# Side-chain changes in a minibinder against a Paenibacillaceae adenylate cyclase

This site asks a binder to cover a surface where carboxylates lie among hydrophobic side chains. Covering a carboxylate strips away its water, so burying the nonpolar groups generally means also supplying charged or hydrogen-bonding partners. The target is an adenylate cyclase from Paenibacillaceae, possibly a single domain of it, and the binder has 70 residues. All structures and effects described here are computed predictions, with no experiment behind them.

Target sequence: MSIPIEAPKIPQQLEQLKEPLYSLQAKDEFSRVQIQQLTIDRQEAQRVSFEKTIFEKVDIIESHLAEIELTDVIFDQCDLSNIPFPHSFVHRTEFRQCKLIGTDFAQSRLQNVRFIDCVADYSVFRFSNFKNVSFEHCSLIGADYCSSTFKSVMFDHCQLDTAMMSGTSLQEVDLSTCDFTSLQIEIEDLRGCIISPYQASSFVGLMGLVIKS

Starting binder: MESREELKREGEKLFDEAIRILKEEGVEFSERTEERARRVFMKQIEKGKFRTIEDIKKFLPRIVKYFFLR

Predicted starting complex, target first:
């Protein structure tokens, strides 16, 4: 079942941000910019806002950008691995072919967001609210979705082995195209989750069954 | 179960070995890419995501794939 996800609304002409971002300050706001082939390094700033912005081949390293606000944003081929973005607001944003290994979105709100062809092993989304969000052809091994709220979330051809979802209802979530041996989840959270027949054995241990090979 | 310090030490040794093997196989990569991959790999160990050396050994090939082979 398809999920209606609003795409980023970005004008065709954007100002090229030619200088590296050396000194982000709290509550800095950027609008209608394109940022290419730069490294954002050792920045610590709260409530930085990007609107109608494209990041292409941008690495963010050794930074802490709590409460980041992203509206109408595209990250294309960026590396955001290990970066904390706790308490973020993410709206109409796409992450395309990004490295998000260990990226931390704990306690965030994501609405109208697509993750496409990303590697997000061990990423953190716990305590977050999701509305109209898709993960498409992503690696999410060990990703942490615990204690979150899903309103129209899709996983399409994702690697989810050992993903953590305890405390997050998977009602109407379709996992049938995904690959996993196990998920960390409570049986109550599985009510209404859609699986393929070949995935059923991954869940029978939650009922106390022992599979004899 | 190994201590976190032991896991970090063994993990870095495994990473160094992987780099040596990649170089012997003729895979070309920059020093920047090597350092970035090392930092991403080691950070997950530092965060305590792995309980055993075997878990780390499963993670390393994916890091190699993500940073050096695609």
């Amino acid at each position: 079942m398809s999920i209606p996800i609003e795409a980023p609304k970005i004008p065709q002409q954007l100002e090229q941000l030619k200088e590296p971002l050396y000194s982000l300050q709290a509550k800095d706001e950027f609008s209608r910019v394109q940022i290419q082939q730069l490294t954002i390094d050792r920045q610590e700033a709260q409530r930085v806002s990007f609107e109608k912005t494209i990041f292409e081949k941008v690495d963010i390293i050794e930074s802490h950008l709590a409460e980041i606000e992203l509206t109408d944003v595209i990250f294309d081929q960026c590396d955001l691995s290990n970066i904390p973005f706790p308490h973020s607001f993410v709206h109409r944003t796409e992450f395309r072919q990004c490295k998000l290994i260990g990226t931390d979105f704990a306690q965030s709100r994501l609405q109208n967001v697509r993750f496409i062809d990303c590697v997000a092993d061990y990423s953190v989304f716990r305590f977050s609210n999701f509305k109209n969000v898709s993960f498409e052809h992503c690696s999410l091994i060990g990703a942490d979705y615990c204690s979150s709220t899903f309103k129209s979330v899709m996983f399409d051809h994702c690697q989810l082995d050992t993903a953590m979802m305890s405390g997050t209802s998977l009602q109407e979530v379709d996992l049938s195209t995904c690959d996993f041996t196990s998920l960390q989840i409570e049986i109550e959270d599985l009510r209404g989750c859609i699986i393929s027949p070949y995935q059923a054995s991954s869940f029978v241990g939650l009922m106390g069954l022992v599979i004899k090979s | 179960m190994e201590s976190r310090e032991e896991l970090k030490r063994e993990g870095e040794k495994l990473f160094d070995e992987a780099i040596r093997i990649l170089k012997e196989e003729g895979v070309e990569f920059s020093e920047r890419t090597e350092e970035r991959a090392r930092r991403v790999f080691m950070k997950q160990i530092e965060k305590g995501k792995f309980r055993t050396i075997e878990d780390i050994k499963k993670f390393l090939p994916r890091i190699v794939k993500y940073f050096f082979l695609r």

In the starting model, helix 2 of the binder runs past the target's Asp59, Glu62, Asp79 and Asn82. Helix 3 and the loop before it meet the target's Ile101, Asp121 and Tyr122. Each design is built on and compared with the current lead, initially the starting binder.

## Arg32→Tyr and Tyr66→Asn

Predicted affinity following Arg32→Tyr and Tyr66→Asn drops sharply. In the lead, binder Arg32 forms a salt bridge with target Asp59 and a hydrogen bond to target Thr39. Binder Tyr66 lies against the target's Ile101, Val119 and Asp121 and hydrogen-bonds to its Asp121 and Ser139. Asparagine is probably too short to do both jobs, but the design cannot be placed reliably and either change could be responsible.

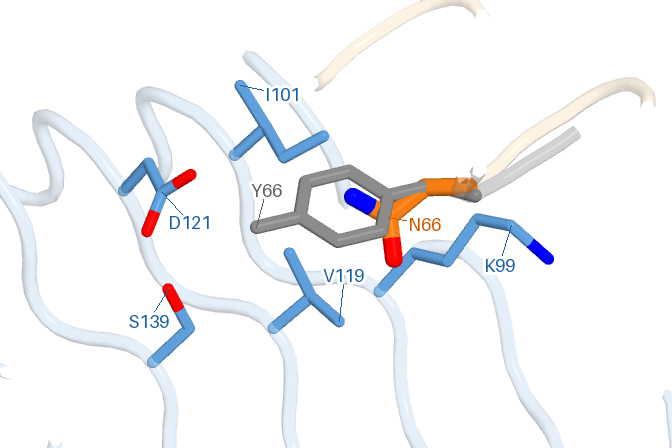
Tyr66→Asn near target Ile101, Val119, Asp121 and Ser139, with the old side chain gray, the new one orange and target residues blue. Throughout, dashed lines are the polar contacts of just the one model drawn; the description keeps to bonds found in a majority of the models.

## Arg32→Tyr and Lys43→Ile

Combining Arg32→Tyr with Lys43→Ile pushes predicted binding far downward. Binder Lys43 rests against target Asn82, a polar neighbor that may suit a flexible lysine better than a branched hydrocarbon. The model settles on no dependable arrangement, so the effect cannot be separated from that of removing the binder's charge at position 32.

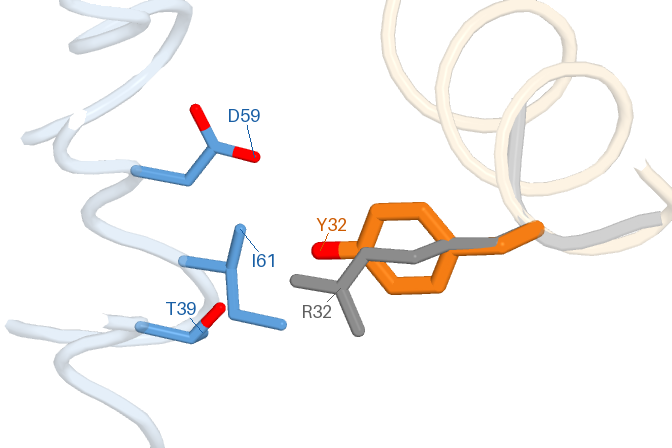
Arg32→Tyr beside target Thr39, Asp59 and Ile61, with the variant laid onto the earlier design's pose.

## Arg32→Tyr and Arg62→Ile

In the design carrying Arg32→Tyr and Arg62→Ile, the modelled interaction is greatly weakened. Binder Arg62 pairs with the target's Asp121, hydrogen-bonds to its Tyr122 and leans on its Ile141. Isoleucine could supply only the nonpolar contact, and the binding geometry becomes uncertain. With Arg32→Tyr common to all three designs so far, the cost of its partners remains unclear.

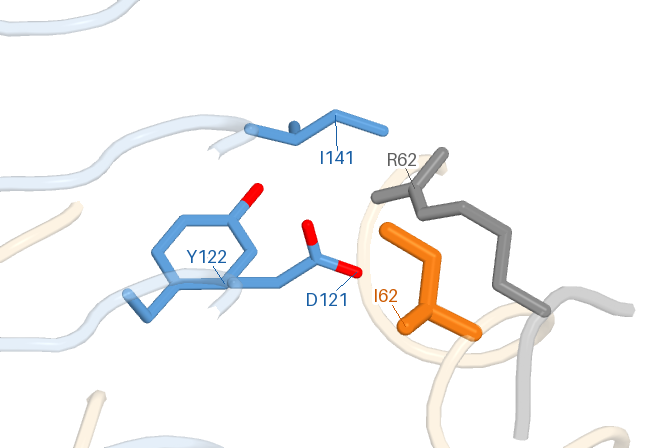
Arg62→Ile beside target Asp121, Tyr122 and Ile141.

## Phe59→Tyr and Phe67→Val

Given Phe59→Tyr and Phe67→Val, the design is expected to fall far short of the current lead. Binder Tyr59 keeps the ring contact with target Tyr122 and adds a hydrogen bond to target Asp121. However, binder Arg62 and Tyr66 lose their bonds to that aspartate, and Val67 gives up the phenylalanine's contact with target Lys99. These losses may outweigh the new bond.

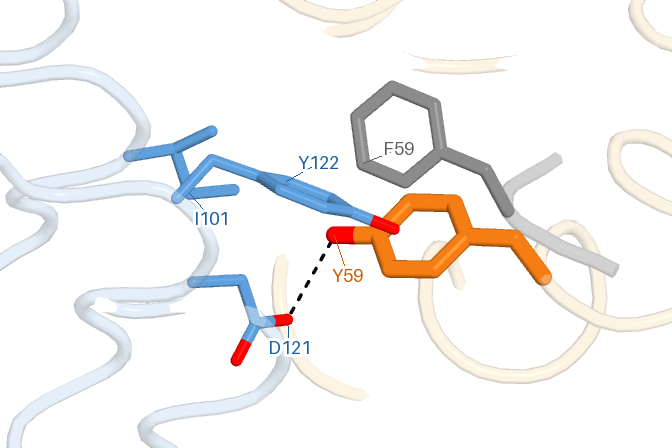
Phe59→Tyr near target Ile101, Asp121 and Tyr122.

## Phe59→Leu and Tyr66→His

Phe59→Leu with Tyr66→His is expected to lower affinity substantially. Both changes shrink aromatic residues of the binder's helix 3, one facing target Tyr122 and the other spanning target Ile101 to Ser139. Histidine can hydrogen-bond but lacks tyrosine's reach. Reduced coverage is a plausible cause, although no reliable complex emerges to confirm it.

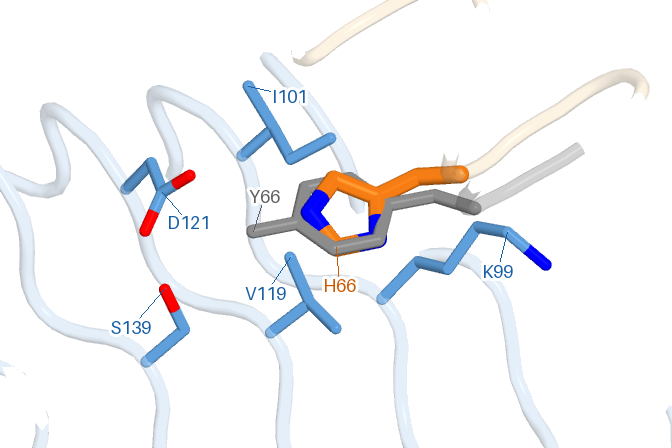
Tyr66→His near target Ile101, Val119, Asp121 and Ser139.

## Arg32→Tyr and Lys49→Arg

Two changes are made to the binder, Arg32→Tyr and Lys49→Arg, and the predicted outcome is an improvement. Binder Tyr32 replaces the salt bridge to target Asp59 with a hydrogen bond and lets go of target Thr39. In the binder's loop, Arg49 grazes the target's Tyr122 and Val124, where lysine grazed only the valine. These contacts do not explain the gain.

Both changes enter the current lead. Since Tyr32 is tolerated here, suspicion in the first three designs shifts toward its partners.

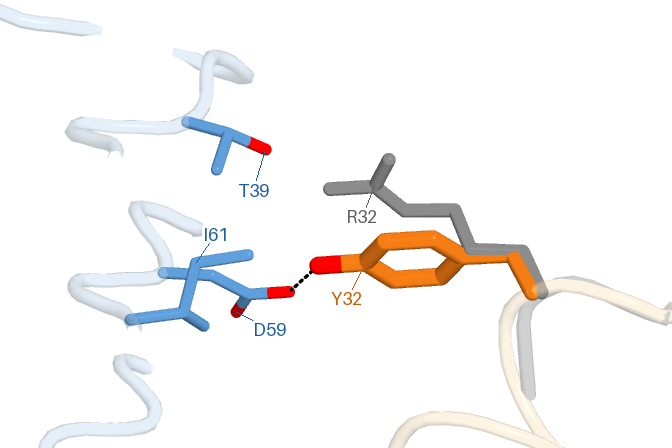
Arg32→Tyr beside target Thr39, Asp59 and Ile61.

## Arg49→His and Phe59→Val

Computed affinity following Arg49→His and Phe59→Val decreases steeply. Binder His49 sits more fully against target Tyr122 than arginine does, but Val59 scarcely reaches that ring, and binder Arg62 trades its hydrogen bond to it for one to target Ser139. The added loop contact seems a poor substitute for an aromatic side chain on the helix.

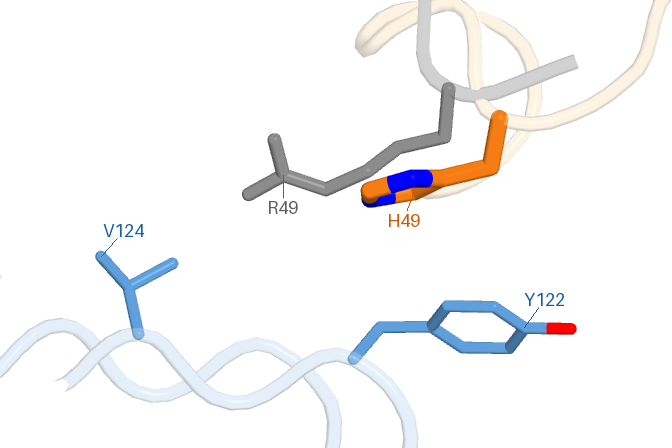
Arg49→His beside target Tyr122 and Val124.

## Arg36→Trp and Ile63→Val

Together, Arg36→Trp and Ile63→Val drive predicted binding well down. Binder Arg36 lies along target Ile61 and ends in a salt bridge with target Asp79, which a bulky, neutral indole cannot form. Binder Ile63 only brushes target Ile101. The arginine looks the likelier loss, though the design has no trustworthy bound model and the valine could also matter.

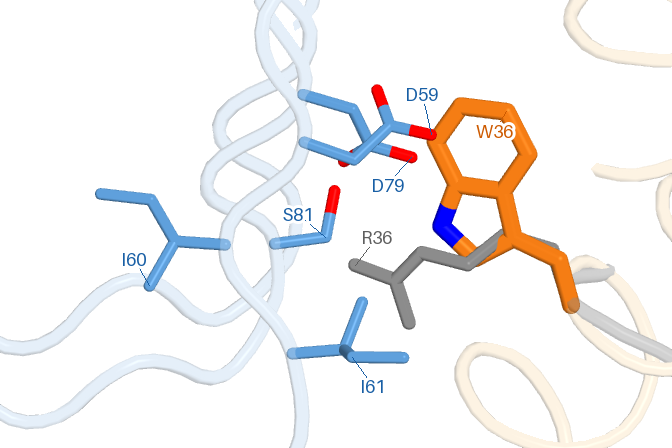
Arg36→Trp near target Ile61, Asp79 and Ser81, with the variant laid onto the earlier design's pose.

## Arg49→Ser and Arg62→Lys

With Arg49→Ser and Arg62→Lys, the predicted interaction is weakened. Binder Ser49 makes contact with target Tyr122. Binder Lys62 still touches the target's Ile141 but bonds to neither its Asp121 nor its Tyr122. Positive charge alone does not preserve this network, perhaps because lysine lacks arginine's broad array of hydrogen-bond donors.

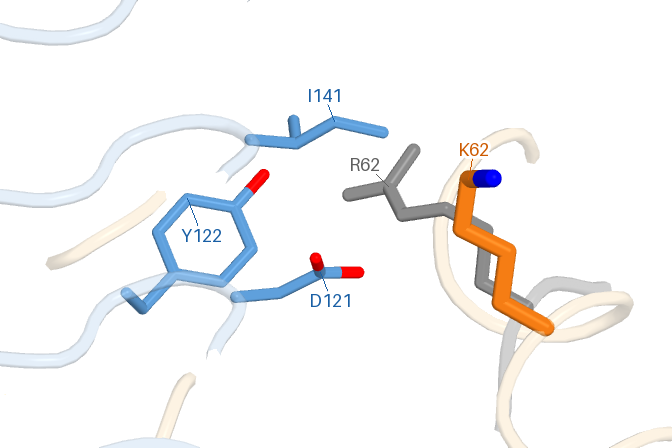
Arg62→Lys beside target Asp121, Tyr122 and Ile141.

## Tyr32→Arg and Arg62→Gln

Given Tyr32→Arg and Arg62→Gln, the design is expected to bind far less well than the current lead. The restored binder Arg32 hydrogen-bonds to target Thr39 without recovering its bridge to target Asp59. Binder Gln62 keeps only a neutral hydrogen bond to target Asp121, and neighboring Tyr66 loses contact with both that aspartate and target Ile101. The disturbance thus appears to spread along helix 3.

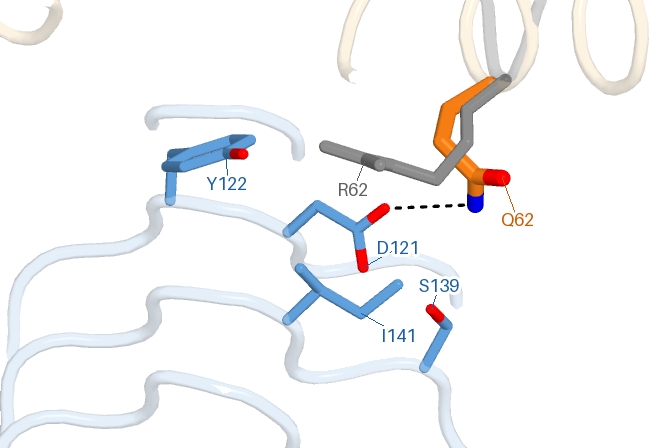
Arg62→Gln near target Asp121, Tyr122, Ser139 and Ile141.

## Gln44→Glu and Arg62→Gln

Gln44→Glu with Arg62→Gln is expected to reduce affinity severely. Binder Gln44 hydrogen-bonds to target Asn82, and glutamate keeps its shape but cannot donate such a bond. Both changes also make the binder more negative opposite an acidic surface. Repulsion is a reasonable guess, but the model gives no credible placement from which to judge.

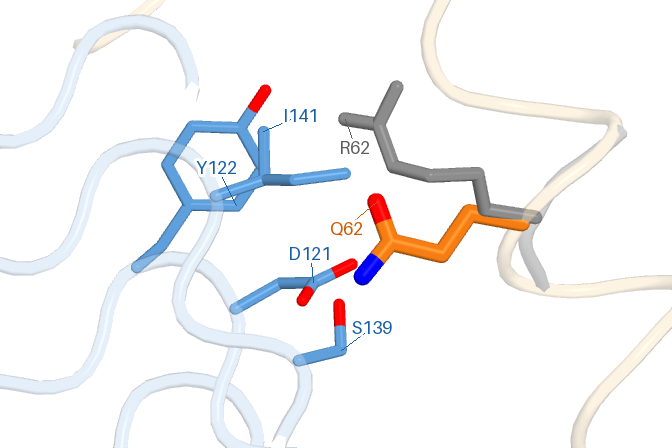
Arg62→Gln near target Asp121, Tyr122, Ser139 and Ile141, with the variant laid onto the earlier design's pose.

## Tyr32→Leu and Phe50→Trp

The binder receives Tyr32→Leu and Phe50→Trp, and the computed outcome is a large decline. Binder Leu32 cannot hydrogen-bond to target Asp59 and makes no lasting contact. Binder Trp50 stays against target Tyr122 and gains a hydrogen bond to it, while binder Arg62 loses its own. The design swaps one bond and forfeits another, which may account for some of the drop.

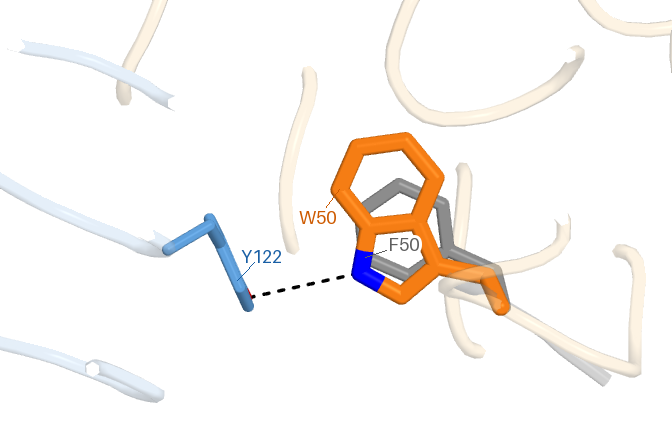
Phe50→Trp beside target Tyr122.

## Lys47→Tyr and Phe59→Trp

Predicted affinity following Lys47→Tyr and Phe59→Trp increases. Binder Tyr47, like the lysine, remains marginal near target Asn82. Binder Trp59 extends the phenylalanine's contact with the target's Tyr122 to its Ile101 and Asp121 and hydrogen-bonds to the aspartate. Binder Gln44 also reaches target Ile101.

Binder Arg62 loses its bonds to target Asp121 and Tyr122, so these are not indispensable. The indole, which combines a broad face with a donor, probably compensates, although it is not tested alone. Both changes pass into the current lead.

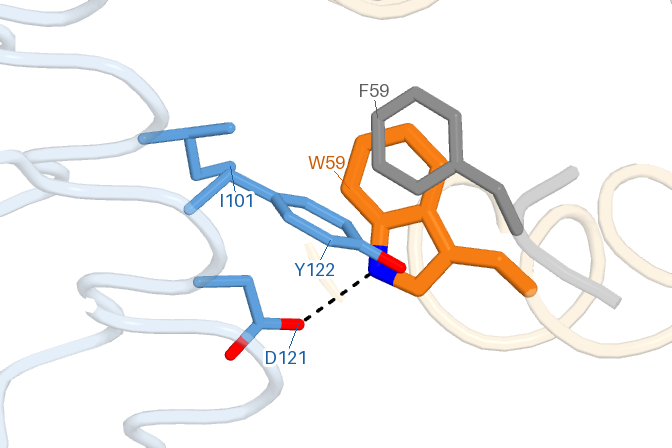
Phe59→Trp near target Ile101, Asp121 and Tyr122.

## Tyr32→Glu and Arg49→Tyr

Pairing Tyr32→Glu with Arg49→Tyr sends predicted binding sharply downward. Binder Glu32 would put a carboxylate where tyrosine donates a hydrogen bond to target Asp59, inviting repulsion. Binder Tyr49 replaces an arginine that now rests on target Tyr122. The complex is too uncertain to show which change matters more.

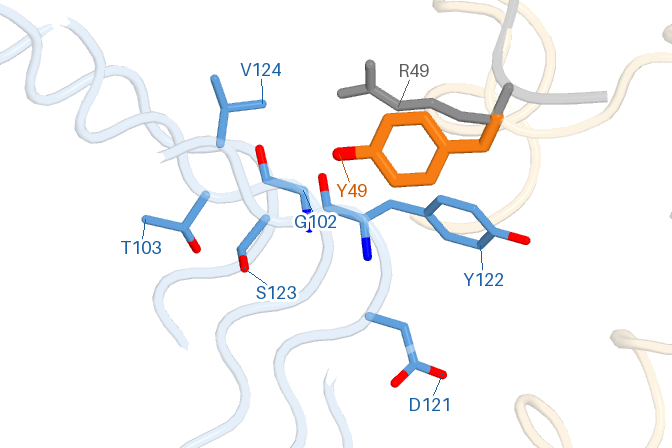
Arg49→Tyr near target Asp121, Tyr122 and Val124, with the variant laid onto the earlier design's pose.

## Ile56→Val and Phe67→Tyr

In the design with Ile56→Val and Phe67→Tyr, the modelled interaction is strengthened. Binder position 56 makes no persistent target contact with either side chain. Binder Tyr67 retains the ring contact with target Lys99 and adds contact and a hydrogen bond with target Asp79. That hydroxyl is the likelier source of the gain, though an indirect effect of the valine is possible. The current lead takes both changes.

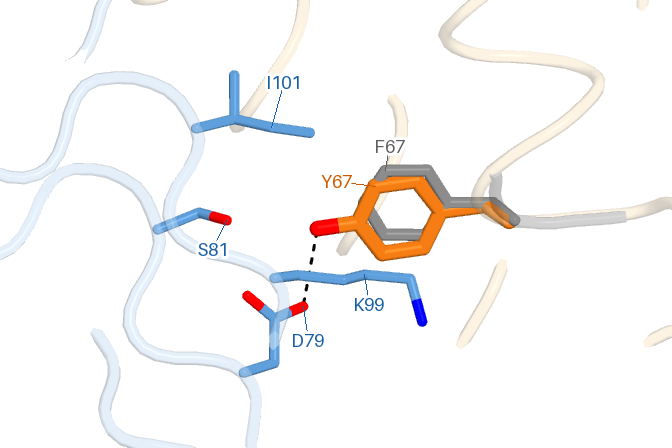
Phe67→Tyr near target Asp79, Ser81, Lys99 and Ile101.

## Val40→Ile and Gln44→Ala

Given Val40→Ile and Gln44→Ala, the design is expected to trail the current lead by a wide margin. Binder Ile40 keeps valine's contacts with the target's Ser81 and Ile101 and adds its Asn82. Binder Ala44, however, loses glutamine's hydrogen bond to that asparagine and its contacts with target Ile101 and Tyr122. Binder Arg49 also releases the backbone of target Tyr122. The extra methyl group at position 40 seems unable to make up for the missing glutamine.

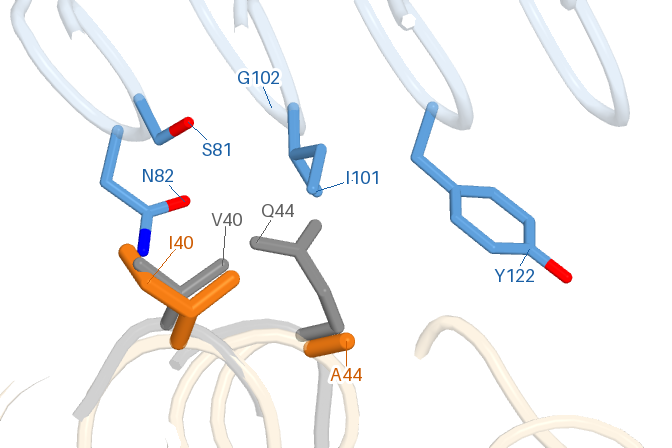
Val40→Ile and Gln44→Ala near target Ser81, Asn82, Ile101 and Tyr122.

## Tyr47→Phe and Phe50→Leu

Tyr47→Phe with Phe50→Leu is expected to leave affinity about the same. Binder Phe47 only skims target Asn82, as tyrosine does, and Leu50 maintains the contact with target Tyr122. Binder Lys58 gains a salt bridge to target Asp161, while binder Arg49 loses its hydrogen bond to the backbone of target Tyr122, and these shifts may offset each other. Neither change is kept.

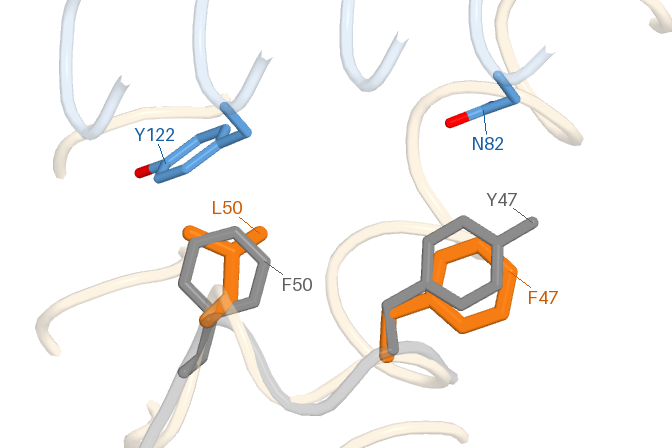
Phe50→Leu and Tyr47→Phe near target Asn82 and Tyr122.

## The final design

The best design is the one that introduces Ile56→Val and Phe67→Tyr, and it inherits Arg32→Tyr, Lys49→Arg, Lys47→Tyr and Phe59→Trp. It is predicted to bind far better than the starting binder, and its interface is modelled with confidence.

Final binder: MESREELKREGEKLFDEAIRILKEEGVEFSEYTEERARRVFMKQIEYGRFRTIEDVKKWLPRIVKYYFLR

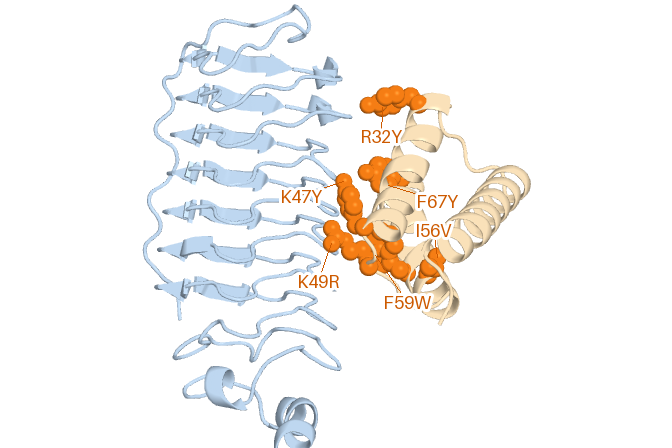
The whole final complex, with the target pale blue, the binder pale orange and side chains that differ from the start as orange spheres.

## What the predictions favor at this site

Because every design makes paired changes, preferences at single positions are inferences. The predictions favor aromatic side chains that also donate hydrogen bonds to the target's aspartates: binder Tyr32 to Asp59, Trp59 and Tyr66 to Asp121, and Tyr67 to Asp79. Trp59 and Tyr66 also cover target Ile101. A donor alone is no guarantee, as the design pairing Tyr59 with Val67 shows.

On helix 2, the best model retains binder Arg36 and Arg39 opposite target Asp79 and Glu62, Val40 against target Ile101, and Lys43 and Gln44 at target Asn82. Binder Arg49 and a hydrophobic residue at 50, phenylalanine or apparently leucine, meet target Tyr122. Every design replacing binder Arg62 fares worse, although in the final model it touches only target Ile141.

The predictions disfavor smaller side chains at binder positions 44, 59, 66 and 67, purely nonpolar ones at 32 or 62, and new carboxylates facing this acidic surface.